Mutating a minibinder against bacterial S23 ribosomal protein

Target, the bacterial S23 ribosomal protein: MELCQIVFKITSQFPKEEIYSLTSQINRSVVSVPSNIAEGSSRASNKDFKRFLEITLGSLFELQTQIVLSSYKDYITKEELKDLEDKIEELQKMISGFKNSLD

Starting binder: MSEEEFAERFKGYSPESLKTLLKIILEFVGYDPELKKLADKVMELAEKSENPKEYFEEIGKYIFKINKLIKKIVERLKKLL

The predicted pose of the binder on its target:
């Protein structure tokens, strides 16, 4: 299951008071990743693409923080936290490696 | 950017770099069956690119379609948020 679908499923279970806060913040962070990759890939240079990949990495770090906070609030299980952290870390490594390959 | 300019943009990418980029994209929005099909086609062509000139225009056309489809998927997701 792809990261966007996993995240949307998880945040759909959050309490209603989070709709305009934690739920909205997490959903925007995960969607910004494919958005910034698409924008960067349509730029004329690898220098510009690398800049958008850096923004993408920032969104994944933000998502990671928000997922940890969700676990502290007991909105997600420890198993869900571990699965998401493992997937986010793998993607951070893949994106960093791809970005460095554009040097 | 035109299809031709897009193809030139990615001409210097190794097969491994193209596959890594596509794997990253699929991890976020690979649930879309059209996107998955287009990405698989590019990875297939990248594996056969021992003669890059034969495949660069074809690869570029598919990457262009993938980029447009990702933008559509992202816009739909933003409307649901």
């Amino acid at each position: 299951m792809e990261l966007c679908q996993i995240v949307f499923k998880i945040t759909s279970q959050f309490p209603k008071e989070e709709i305009y806060s934690l739920t909205s913040q997490i959903n925007r962070s995960v969607v910004s990743v494919p958005s910034n990759i698409a924008e960067g890939s349509s730029r004329a240079s690898n220098k510009d693409f690398k800049r958008f990949l850096e923004i993408t990495l920032g969104s994944l770090f933000e998502l990671q923080t928000q997922i940890v906070l969700s676990s502290y609030k007991d909105y997600i299980t420890k198993e869900e936290l571990k699965d998401l952290e493992d997937k986010i870390e793998e993607l951070q490594k893949m994106i960093s490696g791809f970005k460095n390959s554009l040097d | 950017m035109s299809e031709e300019e897009f193809a030139e943009r990615f001409k210097g990418y190794s097969p491994e770099s193209l596959k890594t980029l596509l794997k990253i994209i699929l991890e976020f929005v690979g649930y879309d069956p059209e996107l998955k099909k287009l990405a698989d086609k590019v990875m297939e062509l990248a594996e056969k690119s021992e003669n890059p000139k034969e495949y660069f225009e074809e690869i570029g056309k598919y990457i262009f379609k993938i980029n447009k489809l990702i933008k559509k998927i992202v816009e739909r997701l933003k409307k649901l948020l």

All structures and binding effects here come from computed models of the complex, not from measurement.

1. Q: Keep, cut or indifferent: binder Arg9 to Lys? A: Cut; predicted binding worsens, and the starting design remains the parent, the best design so far. In helix 1, arginine hydrogen-bonds to target Asn46 and the backbone of Arg43 and Ser45, while lying along Ala44 through Asn46. Lysine bonds instead to the target backbone at Gly40, Ser41 and Arg43. Its amine probably cannot reproduce the spread of arginine's broad guanidinium group.

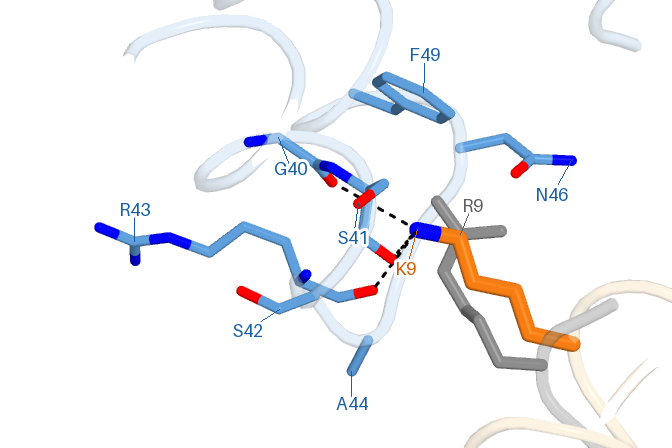
Arg9 to Lys near target Gly40 through Ala44 and Asn46, with the old side chain gray, the new one orange and target residues blue. Here and below, any dashes link polar atoms that lie close in one sampled model; the text counts only contacts that most of the models share.

2. Q: Would binder Phe6 to Asp mature affinity? A: No, it sharply erodes predicted affinity. The helix 1 ring rests against target Ser42, whereas aspartate finds no lasting partner. Hydrogen bonds from binder Arg9 to target Ser45 and binder Tyr13 to target Asn46 also disappear, suggesting that the ring steadies its neighbors.

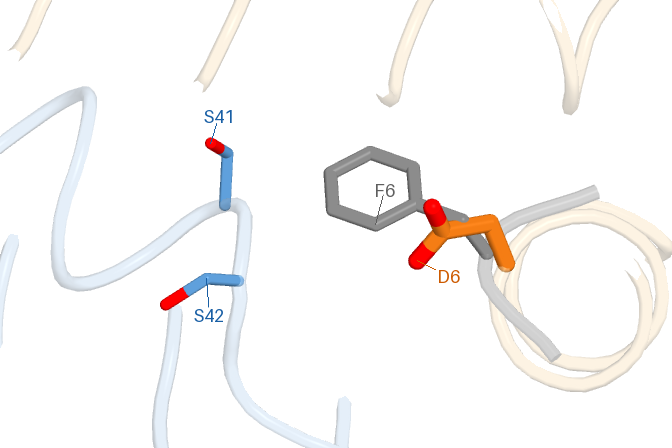
Phe6 to Asp beside target Ser41 and Ser42.

3. Q: With binder Glu27 to Ser, is binding tightened or loosened? A: Loosened, the model suggests. This helix 2 position keeps its backbone hydrogen bond to target Leu3 and its contact with Leu91, but loses the salt bridge to Lys87. A short, neutral side chain may be a poor match for the nearby charges.

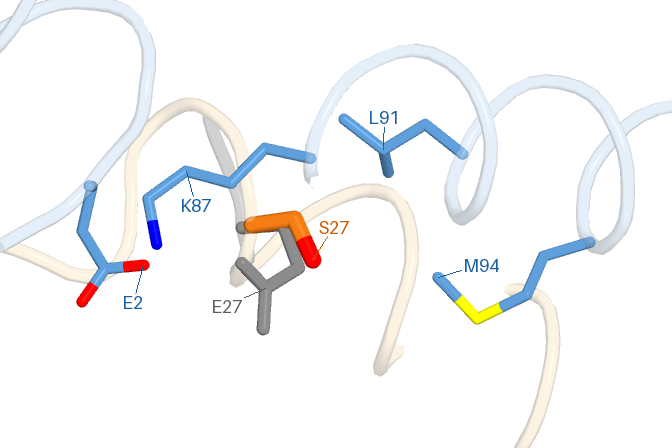
Glu27 to Ser near target Lys87 and Leu91.

4. Q: Is binder Phe28 to Tyr worth making? A: Probably not; binding is predicted to fall steeply. The helix 2 phenylalanine sits among target Leu3, Cys4, Val30, Val33, Pro34, Leu60 and Leu91. Tyrosine loses Leu60, and this greasy pocket likely makes its hydroxyl costly to bury.

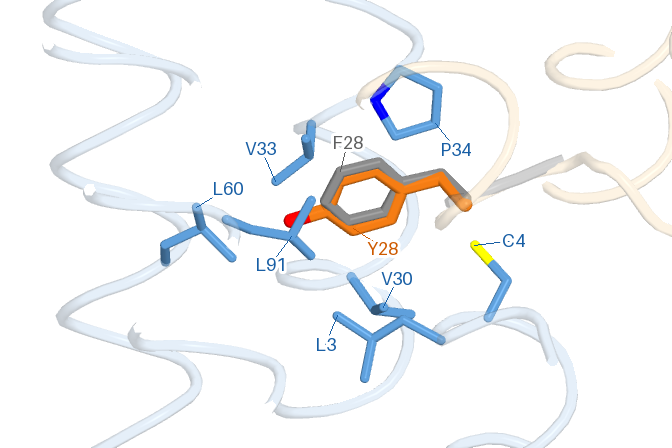
Phe28 to Tyr among target Leu3, Val33, Leu60 and Leu91.

5. Q: What is the call on binder Tyr31 to Leu: keep, cut or indifferent? A: Cut; modelled binding worsens. This loop residue trades target Glu2 and Gln5 for Cys4, while binder Arg9 loses contact with target Ala44 and its bond to Ser45. Leucine may favor a less polar neighbor and shift the binder.

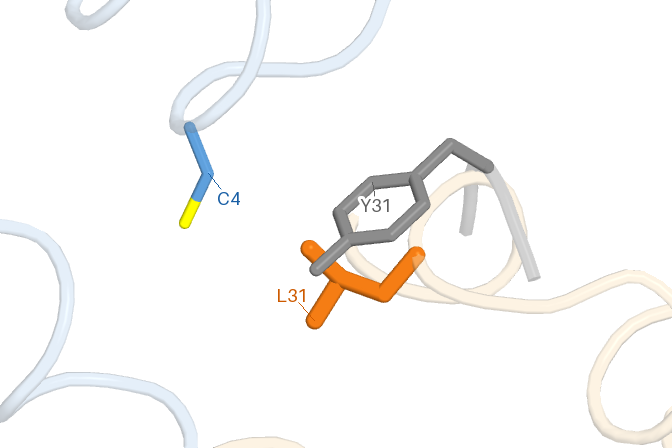
Tyr31 to Leu beside target Cys4, with the old binder laid onto the new pose.

6. Q: Would binder Arg9 to Phe count as affinity-maturing? A: No, computed affinity drops greatly. Phenylalanine cannot supply arginine's side-chain hydrogen bonds around target Arg43 through Asn46. However, the mutant cannot be placed reliably on the target, so the structural cause is uncertain.

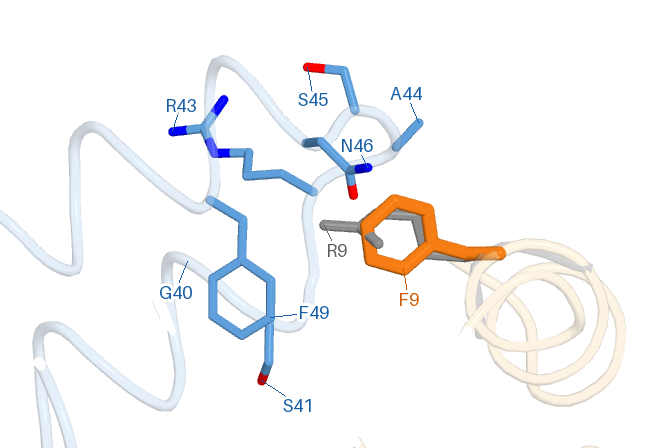
Arg9 to Phe with target Arg43 through Asn46.

7. Q: Does binder Ile24 to Leu tighten or loosen binding? A: It loosens it, going by the prediction. From helix 2, both residues touch target Met94 and Ile95, and leucine adds Ile37. Yet binder Ile25 loses target Ile37, and binder Phe28 loses target Cys4 and Val30. Moving the side chain's branch point seems to disturb the packing around it.

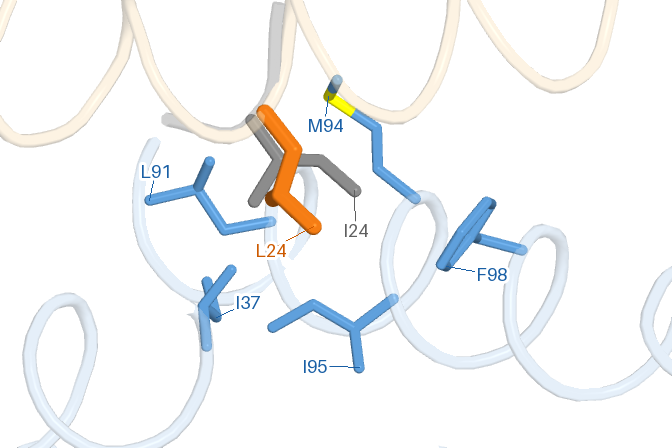
Ile24 to Leu among target Ile37, Met94 and Ile95.

8. Q: How about binder Ser17 to Gln: is it worth it? A: Probably, yes. A gain in binding is predicted, and this mutant becomes the parent. Serine, in helix 2, touches target Phe98, whereas glutamine hydrogen-bonds to both the backbone and side chain of target Ser101. Its longer reach plausibly brings these polar partners within range.

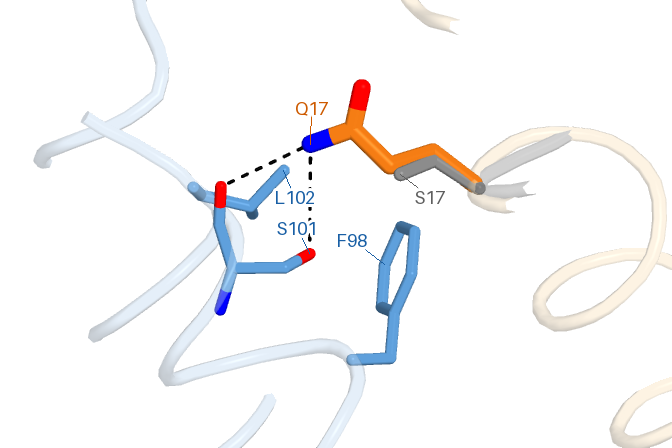
Ser17 to Gln near target Phe98, Ser101 and Leu102.

9. Q: Keep, cut or indifferent: binder Leu77 to Trp? A: Keep; predicted binding improves, and the parent now carries Gln17 and Trp77. In helix 4, tryptophan retains leucine's contacts with target Phe8 and Val31 and extends to Cys4. The broad ring probably covers this nonpolar patch more fully, although binder Leu81 loses touch with target Arg28.

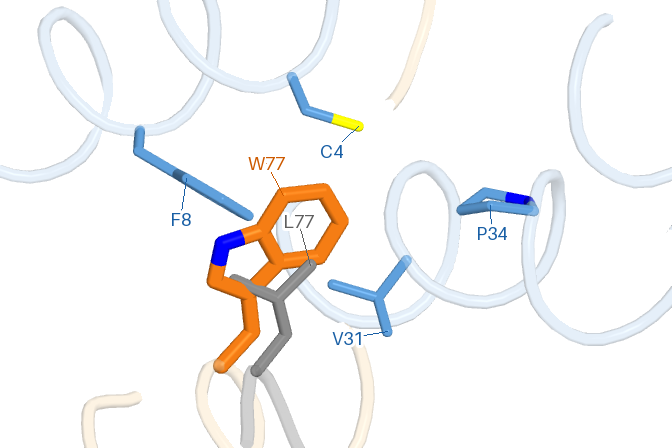
Leu77 to Trp beside target Cys4, Phe8 and Val31.

10. Q: Is binder Arg9 to Trp an affinity-maturing mutation? A: No, it erodes modelled affinity. Tryptophan still lies along target Ala44, Ser45 and Asn46 but makes none of arginine's hydrogen bonds, and binder Phe10 loses target Ser41 and Phe49. Covering this surface is apparently not enough.

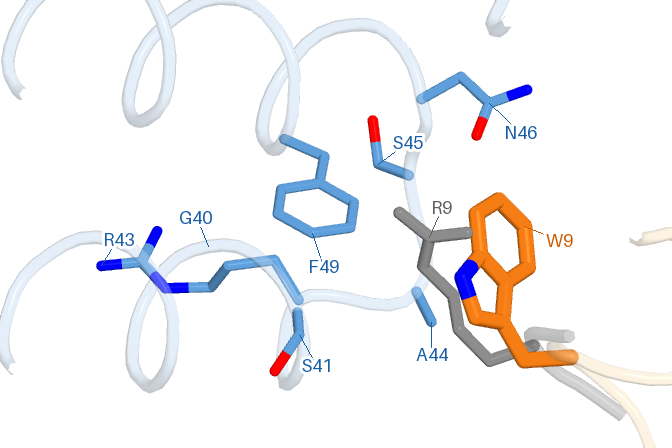
Arg9 to Trp near target Ala44, Ser45 and Asn46.

11. Q: With binder Leu21 to Ile, is binding tighter or looser? A: Seemingly neither in the model, so the parent stays. This helix 2 position keeps target Phe49 and Phe98 and adds Ile37. Meanwhile, binder Phe28 gains target Val30 but loses Cys4 and Leu60, so the changes may cancel.

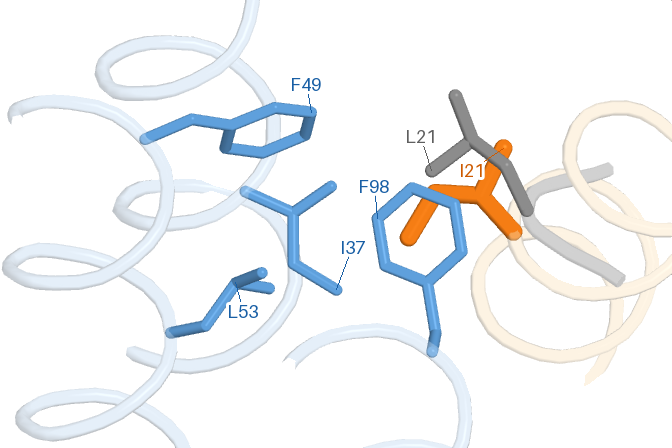
Leu21 to Ile among target Ile37, Phe49 and Phe98.

12. Q: Would binder Arg9 to Ser be worthwhile? A: Probably not; binding is predicted to fall. Serine only grazes target Ser41, Arg43 and Ala44, and binder Phe10 and Leu21 both lose target Phe49. Though polar, serine appears too short to replace arginine's hydrogen bonds.

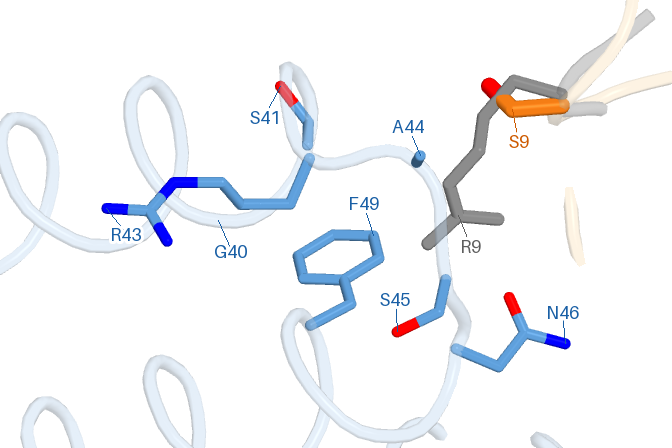
Arg9 to Ser near target Ser41, Arg43, Ala44 and Phe49.

13. Q: For binder Val74 to Phe, is the call keep, cut or indifferent? A: Cut; computed binding is much worse. Either residue meets target Pro34 and Ser35 from helix 4. With the ring present, binder Val29 and Ile70 lose target Pro34, and binder Asn67 no longer nestles against target Ala38. The extra bulk probably props the surfaces apart.

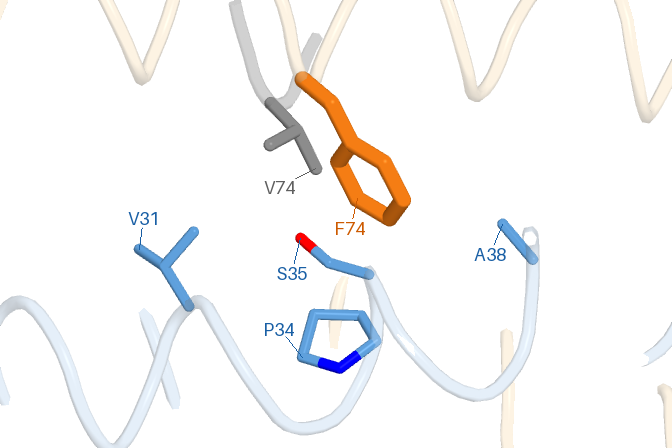
Val74 to Phe beside target Pro34, Ser35 and Ala38.

14. Q: Does binder Gly30 to Tyr mature affinity? A: No, predicted affinity declines. Both residues merely brush target Glu2, while binder Leu21, Ile25 and Phe28 lose target Phe49, Ile37 and Cys4, respectively. Glycine may allow a loop conformation that seats helix 2 well.

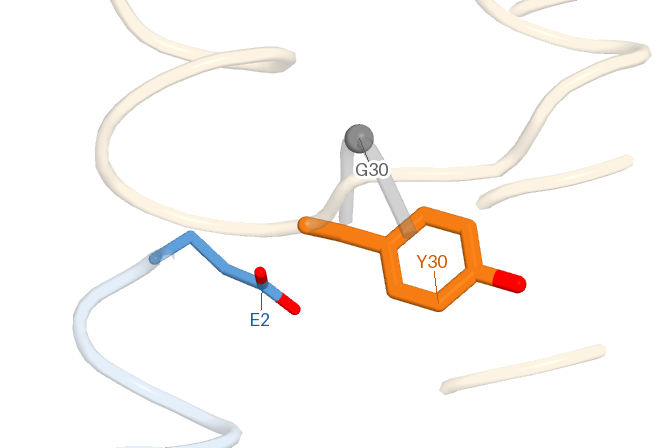
Gly30 to Tyr near target Glu2.

15. Q: Is binding tightened or loosened by binder Glu27 to Arg? A: Neither, by the look of the prediction, so glutamate stays. The backbone bond to target Leu3 and the contact with Leu91 persist, and arginine adds a salt bridge to target Glu90; glutamate has no bridge in this parent. Competition from water may leave the new pairing worth little.

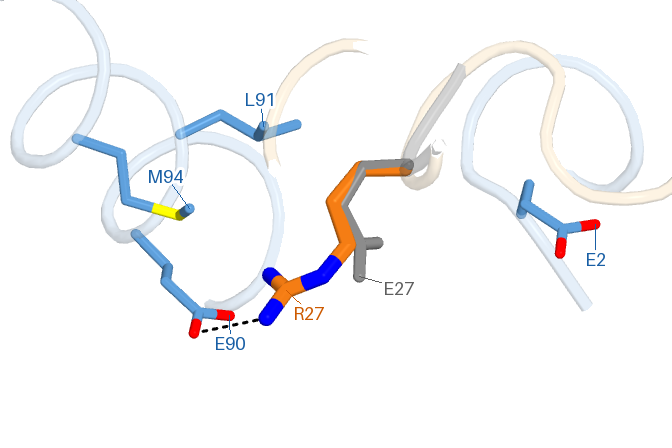
Glu27 to Arg near target Glu90 and Leu91.

16. Q: Is binder Glu27 to Lys worth adopting? A: Not for binding; no change is expected. Lysine likewise keeps target Leu3 and Leu91 and pairs with Glu90. Together with rounds 3 and 15, this suggests that a long side chain matters more here than the sign of its charge.

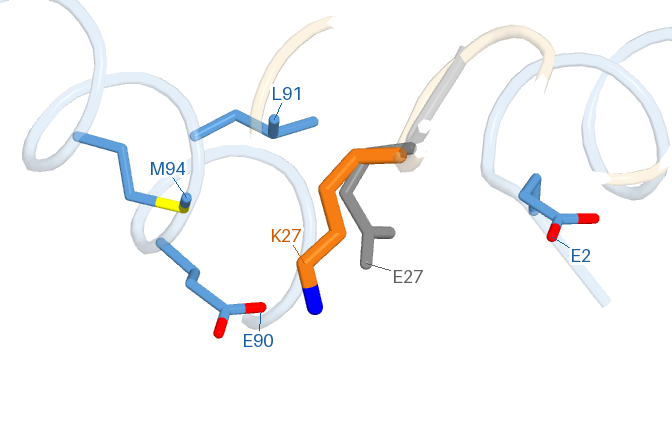
Glu27 to Lys near target Glu90 and Leu91.

17. Q: Keep, cut or indifferent: binder Phe10 to Leu? A: Cut; predicted binding worsens greatly. The helix 1 ring reaches target Ser41 and Phe49, but leucine holds no consistent contact. Binder Arg9 also stops lying against target Ser45 and Asn46, so the ring probably both fills space and braces the arginine.

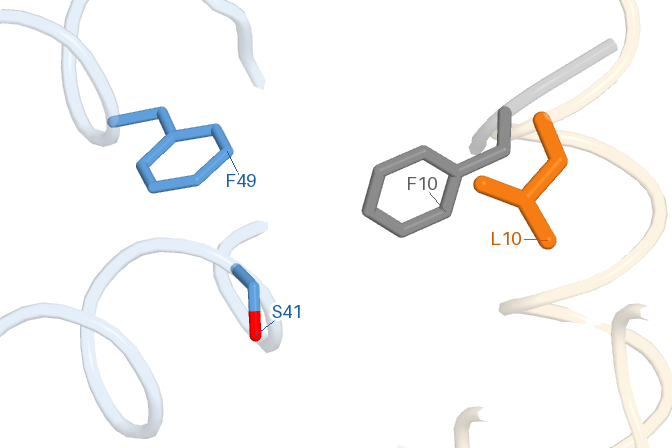
Phe10 to Leu beside target Ser41 and Phe49.

18. Q: Would binder Tyr31 to Lys mature affinity? A: No, modelled affinity stays flat, and tyrosine remains. Lysine gives up a backbone hydrogen bond to target Glu2 and contact with Gln5, only skimming Glu2. Those interactions seem dispensable, so the setback in round 5 more likely reflects leucine itself than the loss of tyrosine.

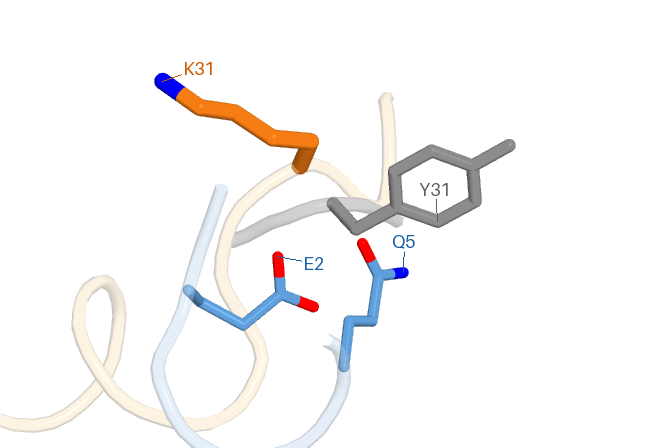
Tyr31 to Lys near target Glu2 and Gln5.

19. Q: With binder Val74 to Ile, does binding tighten or loosen? A: Seemingly neither, as computed, so valine is retained. Both residues contact target Pro34 and Ser35. The site appears to tolerate a little extra bulk without rewarding it.

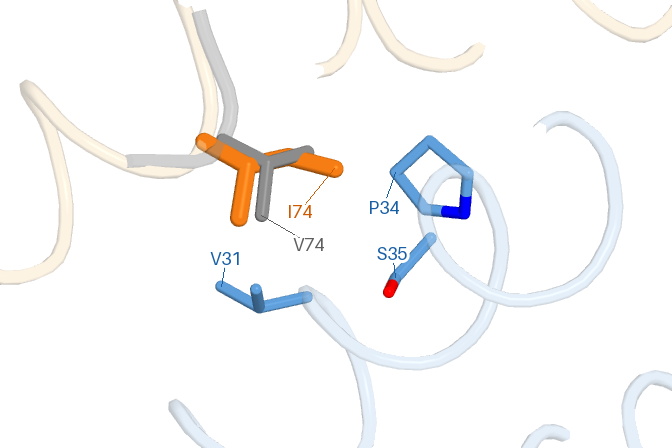
Val74 to Ile beside target Val31, Pro34 and Ser35.

The best design combines Ser17 to Gln with Leu77 to Trp and is predicted to bind far better than the start: MSEEEFAERFKGYSPEQLKTLLKIILEFVGYDPELKKLADKVMELAEKSENPKEYFEEIGKYIFKINKLIKKIVERWKKLL

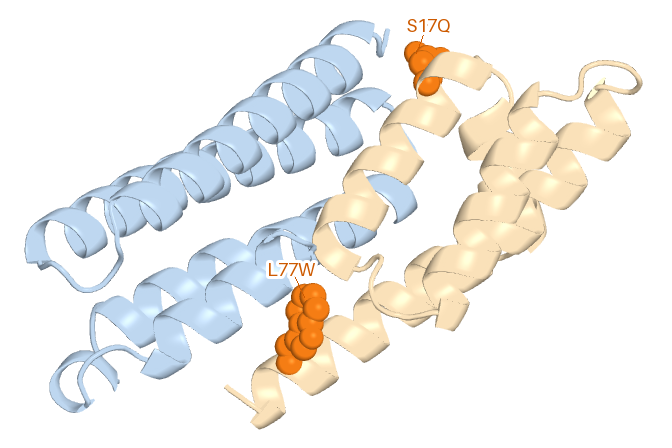
The final complex, with the target pale blue, the binder pale orange and binder Gln17 and Trp77 as orange spheres.

The predictions favor a closely fitted nonpolar core. Binder Phe28 occupies the pocket around target Leu3, Val33 and Leu60, with binder Leu21 and Ile24 covering target Phe49, Met94, Ile95 and Phe98. On binder helix 1, they favor the rings of Phe6 and Phe10 beside Arg9, whose hydrogen bonds around target Arg43 through Asn46 no tested replacement reproduces. The predicted gains come from extending the binder's reach with matching chemistry: an amide at 17 for target Ser101, and a broad aromatic at 77 for target Cys4, Phe8 and Val31.

The models accept a long side chain of either charge at binder position 27, isoleucine at 21 or 74, and lysine at 31. They most strongly disfavor a hydroxyl on the ring at 28, phenylalanine at 9 or 74, and loss of the rings at 6 or 10. They also argue against leucine at 24 or 31, serine at 27, and tyrosine in place of the binder's Gly30.